Engineer: A phenylalanine sits among the lysines and glutamates of a helix in our target, a bacterial DUF7793 domain-containing protein. The binder is a nanobody, numbered sequentially along its chain.

The target sequence is: MKTYKLSFGIITILKANLAEVIIDDGVVLDMKMVKEYHTFLIEKLEVPFFLLINKKYSYTYTFEAQKSIVNKNIVKAMAVVTHAYVSKLATDVLINMNRDNGWNIKMFKSREEALEWLENQA

The starting nanobody is: EVQLVESGGGLVKPGGSLRLSCAASGFTLSDRLSAWFRQAPGKEREFVSAIFRNGYITYADSVKGRFTISRDNAKNSLYLQMNSLRAEDTAVYYCAAKRPDYVNAYEVDAYAYWGQGTLVTVSS

This is the structural model for those sequences.
Amino acid sequence: MKTYKLSFGIITILKANLAEVIIDDGVVLDMKMVKEYHTFLIEKLEVPFFLLINKKYSYTYTFEAQKSIVNKNIVKAMAVVTHAYVSKLATDVLINMNRDNGWNIKMFKSREEALEWLENQA
Amino acid sequence: EVQLVESGGGLVKPGGSLRLSCAASGFTLSDRLSAWFRQAPGKEREFVSAIFRNGYITYADSVKGRFTISRDNAKNSLYLQMNSLRAEDTAVYYCAAKRPDYVNAYEVDAYAYWGQGTLVTVSS
Repeated sequence: MKTYKLSFGIITILKANLAEVIIDDGVVLDMKMVKEYHTFLIEKLEVPFFLLINKKYSYTYTFEAQKSIVNKNIVKAMAVVTHAYVSKLATDVLINMNRDNGWNIKMFKSREEALEWLENQA
Repeated sequence: EVQLVESGGGLVKPGGSLRLSCAASGFTLSDRLSAWFRQAPGKEREFVSAIFRNGYITYADSVKGRFTISRDNAKNSLYLQMNSLRAEDTAVYYCAAKRPDYVNAYEVDAYAYWGQGTLVTVSS
């Protein structure tokens, strides 16, 4: 298990095809960060891979980054852990806005439940 | 000595095809993310296509469906098959190999090694 510091936060490699992502507080994700993020994931993980998105902090997206943050060709499933009601509401909106894009994504209040769900998506 | 040498450029009519080659020496090409960039007259060098160490391939939207990147590990060479060429594809094409860091693969600054370029002209 190894943790890497990137421009937007940290990514921890949990398994060959599984990473945990924590975005720093106050980040506005832009396309430069999205491209760094995808480059890192493809370089470090077996494709296709699973993501645990741990929303420990508050962050937002530019319009372009919001549309591009998920690359379906490399991500098999995403589990989003929300720790606050506001974060859950924001994540619900994002998922609903992108439901036609075929994202395999689910929200959880518990990191352990999220990990269990991801294991069942294998 | 690390070298990247492009070849295969030339003059071609719109709708035509060209195949670019890039021979690498002094390092193993498949150990790095390898890419094609291009630079049109008066413009900045722009990303065209890349092949990752693990074989994953990405293309710029403007060339997707028309260009095909490939790698021959036995010949330590990178290729770009360019089909359905258009006037806007006219540029000097560069072969490049990425630095080992995790900087954005679509940026020129991510690449440590560059070839001298091969000119592609698409004209009637």

Analyst: That residue is the target's Phe40, which the binder's Tyr102 initially rests against. All structures here are computed models, and the binding outcomes are predictions drawn from them, not measurements.

Engineer: In the binder's CDR2, Phe52 lies against target Thr39, Ile42 and Glu43, and Asn54 hydrogen-bonds to the Ile42 backbone. Is the variant with phenylalanine 52 to asparagine and asparagine 54 to glutamate a stronger binder?

Analyst: No, it's predicted to be weaker, with no reliable placement on the target. Losing the ring or adding an acid near Glu43 could be responsible.

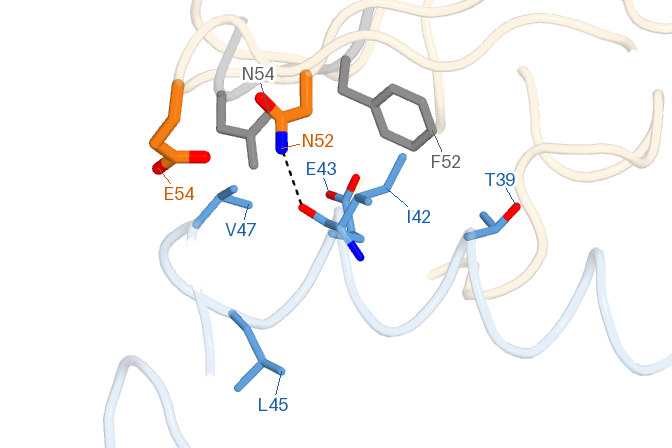
Phenylalanine 52 to asparagine and asparagine 54 to glutamate, with old side chains gray, new ones orange, and target residues including Thr39, Ile42 and Glu43 blue. Each close-up shows one of several predicted models, with close polar atoms joined by dashes; only those that persist from model to model count as bonds in the text.

Engineer: Would phenylalanine 52 to tyrosine alone, at that same patch, compromise the binder's hold?

Analyst: Yes, it's expected to. The binding arrangement becomes uncertain, so the contacts don't explain why an added hydroxyl costs anything in this design.

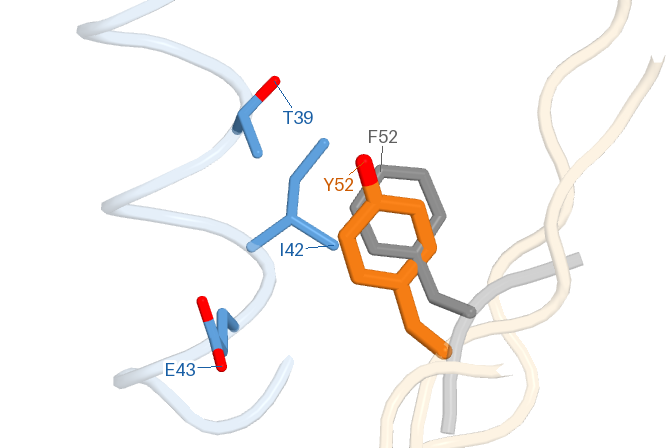
Phenylalanine 52 to tyrosine, beside target Thr39, Ile42 and Glu43.

Engineer: Asn104 in CDR3 leans on target Lys35. I'm deciding whether to order asparagine 104 to tyrosine. Does it bind better or worse than the running best?

Analyst: Worse; predicted binding drops, and no convincing complex emerges. The ring may be too bulky there.

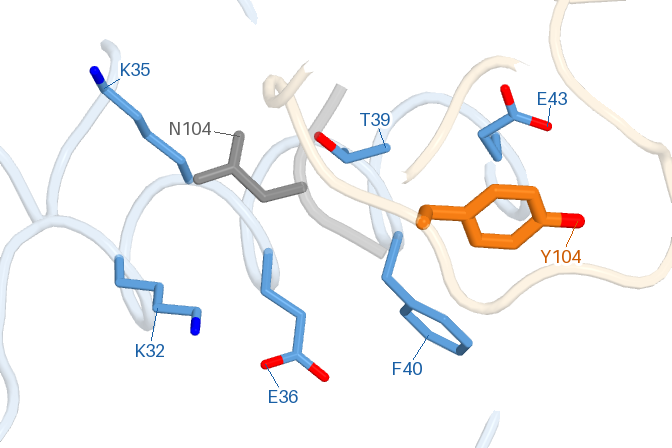
Asparagine 104 to tyrosine, laid onto the earlier design's pose, near target Lys32, Lys35 and Glu36.

Engineer: The binder's Arg53 only grazes target Glu43, next to Phe52 on its patch. Could you check whether phenylalanine 52 to histidine with arginine 53 to isoleucine gives the target a stronger partner?

Analyst: A weaker one, by prediction, with no dependable pose. A smaller, more polar ring or the lost positive charge might matter, but I can't separate them.

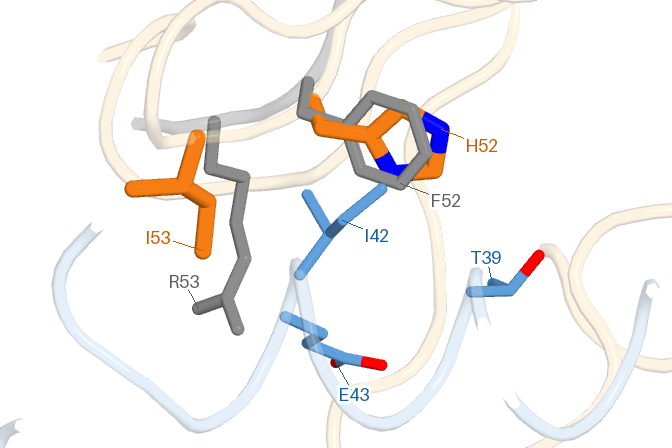
Phenylalanine 52 to histidine and arginine 53 to isoleucine, with target Thr39, Ile42 and Glu43.

Engineer: Val103 in CDR3 just brushes target Thr39. Is the valine 103 to tyrosine variant a poorer binder than the running best?

Analyst: No, it's predicted to be far better, and it becomes the running best. Tyr103 reaches target Leu6 and Phe40, probably covering a hydrophobic surface that valine is too short for. Elsewhere, binder Leu33 now meets target Glu43, and Asn104 hydrogen-bonds to the backbone of target Lys32.

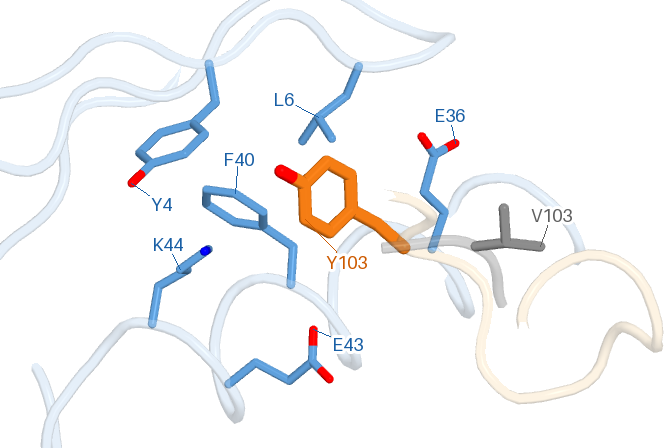
Valine 103 to tyrosine, with target residues including Tyr4, Leu6, Phe40 and Lys44.

Engineer: Besides making that bond, Asn104 touches target Lys35 and Glu36. Tell me plainly whether tyrosine 103 to asparagine with asparagine 104 to threonine helps or harms binding.

Analyst: It harms predicted binding severely, leaving no credible pose. Uncovering Leu6 and Phe40 is a plausible cause, though the threonine may contribute.

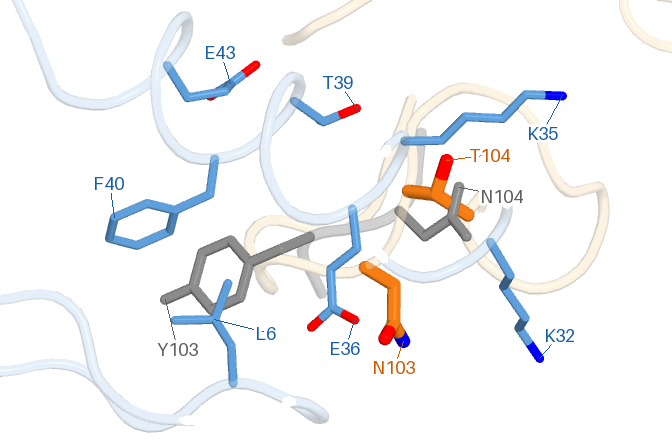
Tyrosine 103 to asparagine and asparagine 104 to threonine, near target Leu6, Lys32, Lys35 and Phe40.

Engineer: Tyr106, also in CDR3, lies against target Lys35. Is the tyrosine 106 to threonine variant a stronger binder?

Analyst: No, it's modelled as far weaker, and its position is unresolved. A short, branched side chain probably can't cover the lysine's hydrocarbon stem as a ring can.

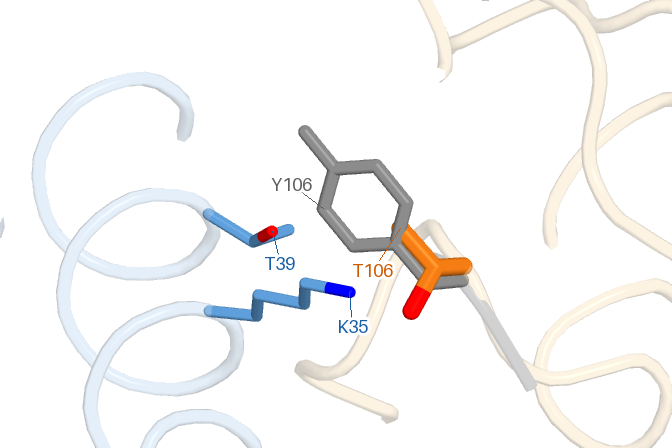
Tyrosine 106 to threonine, with target Lys35 and Thr39.

Engineer: Would tyrosine 106 to histidine, at that Lys35 contact, compromise the hold?

Analyst: Yes, the predicted loss is large, with no trustworthy complex. Having a ring apparently isn't enough, perhaps because histidine's is smaller and a poorer partner for a cation.

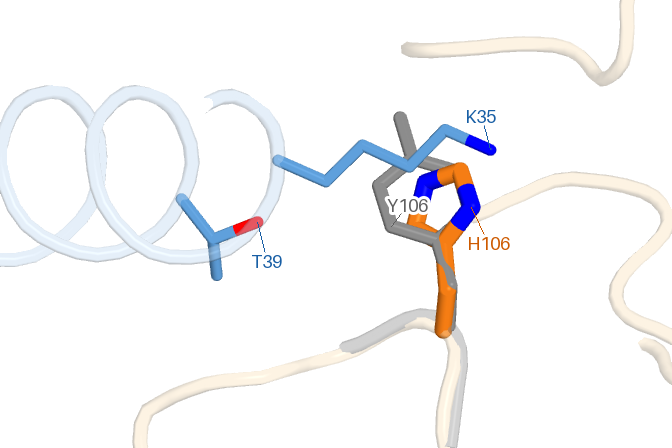
Tyrosine 106 to histidine, with target Lys35 and Thr39.

Engineer: Suppose I order tyrosine 106 to aspartate, facing the same lysine. Is that better or worse than the running best?

Analyst: Far worse; computed binding drops and no clear pose remains. An acid could pair with lysine in principle, but broad packing seems to matter more here.

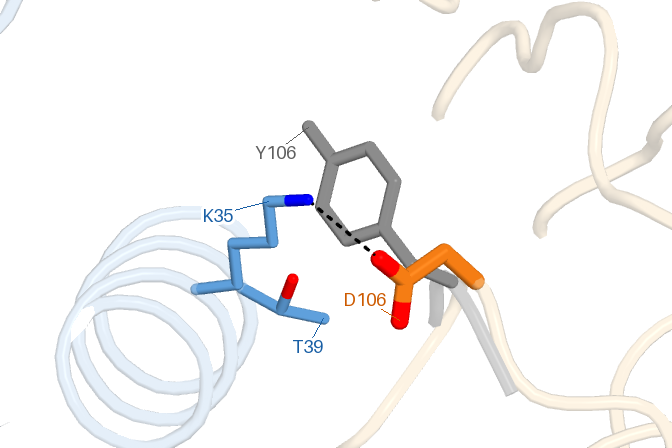
Tyrosine 106 to aspartate, with target Lys35 and Thr39.

Engineer: Binder Phe52 still covers target Thr39, Ile42 and Glu43. Could you check whether phenylalanine 52 to serine makes a stronger partner?

Analyst: A much weaker one is predicted, and it can't be placed with confidence. Serine is presumably too small to span that stretch of helix.

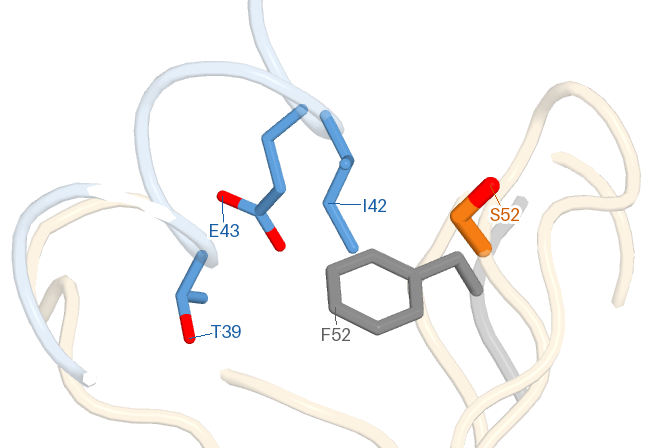
Phenylalanine 52 to serine, with target Thr39, Ile42 and Glu43.

Engineer: Lys98 in CDR3 lies against target Glu43 and forms a salt bridge with it, while Asn104 contacts Lys32, Lys35 and Glu36. Is the variant with lysine 98 to asparagine and asparagine 104 to tyrosine a poorer binder?

Analyst: Yes, far poorer in the predictions, with no settled arrangement. Losing the charge pair may hurt, but tyrosine at 104 is unfavorable alone in the starting design, so I can't single out position 98.

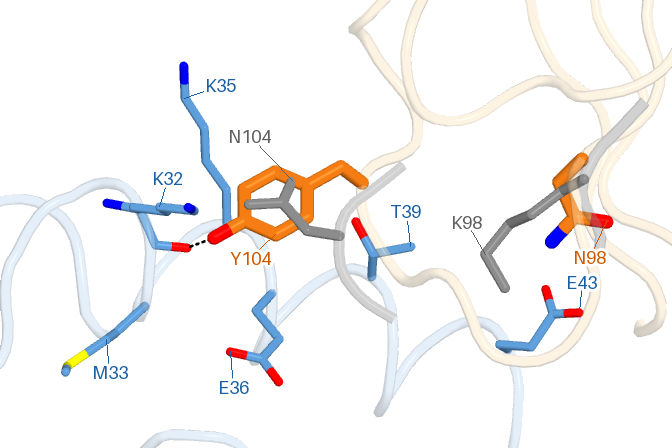
Lysine 98 to asparagine and asparagine 104 to tyrosine, near target Lys32, Lys35, Glu36 and Glu43.

Engineer: Ser34 in CDR1 makes no consistent contact with the target. Tell me plainly whether serine 34 to methionine helps or harms.

Analyst: It helps predicted binding, so Met34 joins Tyr103 in the running best. Methionine has no lasting target contact either, so contacts don't explain the gain. It might support the binding loops from within the nanobody.

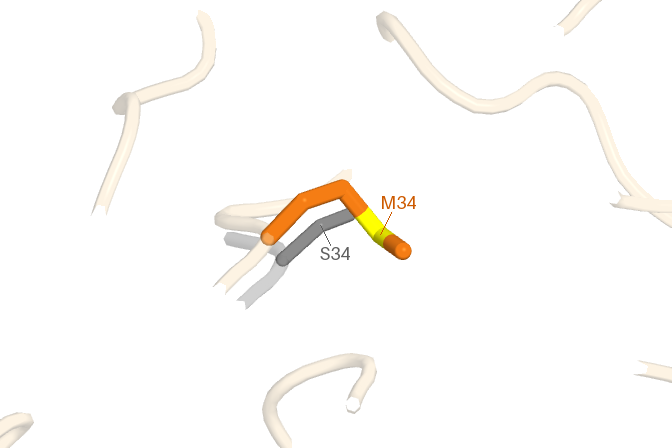
Serine 34 to methionine, with no target residue close enough to draw.

Engineer: Ala105 in CDR3 sits against target Thr39 and hydrogen-bonds to it through its own backbone. Is the alanine 105 to threonine variant a stronger binder?

Analyst: No, it's predicted to be far weaker. Thr105 still touches Thr39, but the hydrogen bond is gone. Binder Tyr103 gains contact with Glu43, while Leu33 loses Glu43 and Asn104 loses Lys35. The extra bulk likely shifts the loop along the helix.

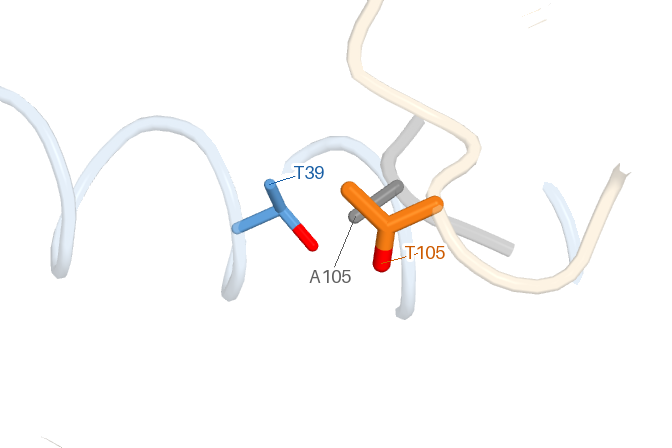
Alanine 105 to threonine, beside target Thr39.

Engineer: Glu107 in CDR3 forms a salt bridge with target Lys32, and Phe52 keeps its helix patch. Would phenylalanine 52 to tyrosine with glutamate 107 to aspartate compromise the hold?

Analyst: Unlikely; the hold is predicted to tighten, and both replacements enter the running best. Tyr52 covers the same Thr39, Ile42 and Glu43, while Asp107 has no persistent target contact, so the contacts offer no explanation. Since Tyr52 alone fares worse in the starting design, its effect may depend on the surrounding sequence, or the aspartate may supply the gain.

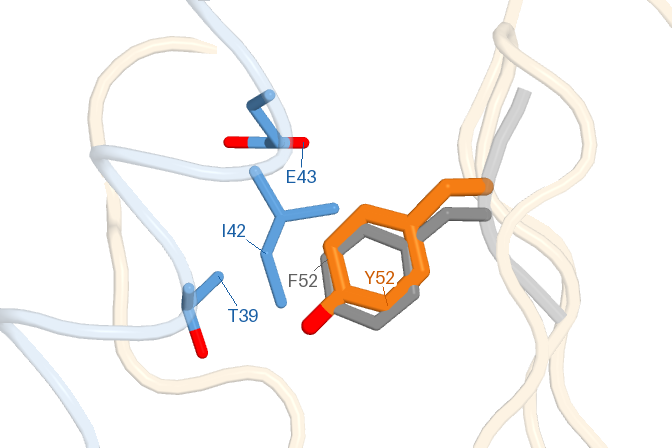
Phenylalanine 52 to tyrosine, with target Thr39, Ile42 and Glu43.

Engineer: Binder Tyr103 now rests on target Leu6, Phe40 and Lys44, and both it and Ala105 make backbone hydrogen bonds to Thr39. If I order tyrosine 103 to asparagine with alanine 105 to histidine, is that better or worse than the running best?

Analyst: Far worse; expected binding drops, and no reliable complex results. Removing the large ring and crowding the alanine's place could each contribute.

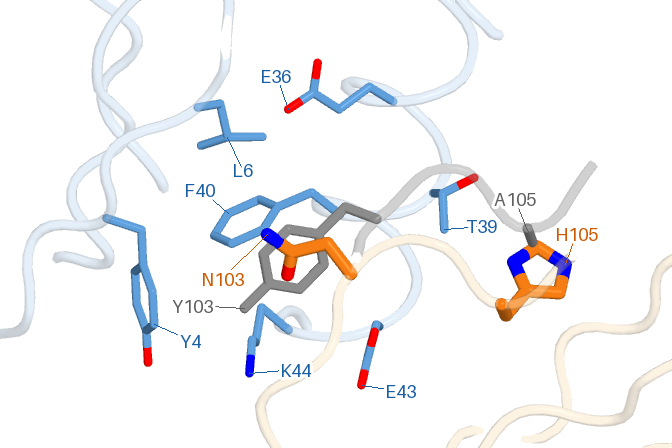
Tyrosine 103 to asparagine and alanine 105 to histidine, near target Leu6, Thr39, Phe40 and Lys44.

Engineer: Which design is best overall?

Analyst: The one carrying Met34, Tyr52, Tyr103 and Asp107. It's predicted to bind far better than the start, with a confidently modelled interface.

Its sequence is: EVQLVESGGGLVKPGGSLRLSCAASGFTLSDRLMAWFRQAPGKEREFVSAIYRNGYITYADSVKGRFTISRDNAKNSLYLQMNSLRAEDTAVYYCAAKRPDYYNAYDVDAYAYWGQGTLVTVSS

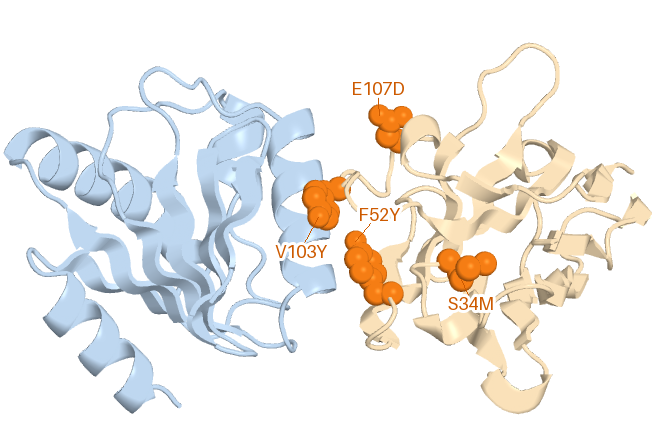
The whole final complex, with the target pale blue, the binder pale orange, and side chains that differ from the start as orange spheres.

Engineer: What does this target want from a binder?

Analyst: The predictions favor large aromatic side chains along its helix: tyrosine at binder position 103 over Leu6, Phe40 and Lys44, tyrosine at 106 against Lys35, and phenylalanine or, depending on context, tyrosine at 52 across Thr39, Ile42 and Glu43. At 105 they favor a small alanine, whose backbone bonds to Thr39.

Around that core, binder Lys98 pairs with target Glu43, which Leu33 also touches. Asn54 bonds to the Ile42 backbone, Tyr56 covers Ile42 and Ile74, and Asn104 meets Glu36. Methionine at 34 is favored without steady contact, and aspartate at 107 has support only alongside Tyr52.

The predictions argue against serine at 52, tyrosine at 104, added bulk at 105, and trading the tyrosines at 103 or 106 for smaller side chains, even an acid facing the target's lysine.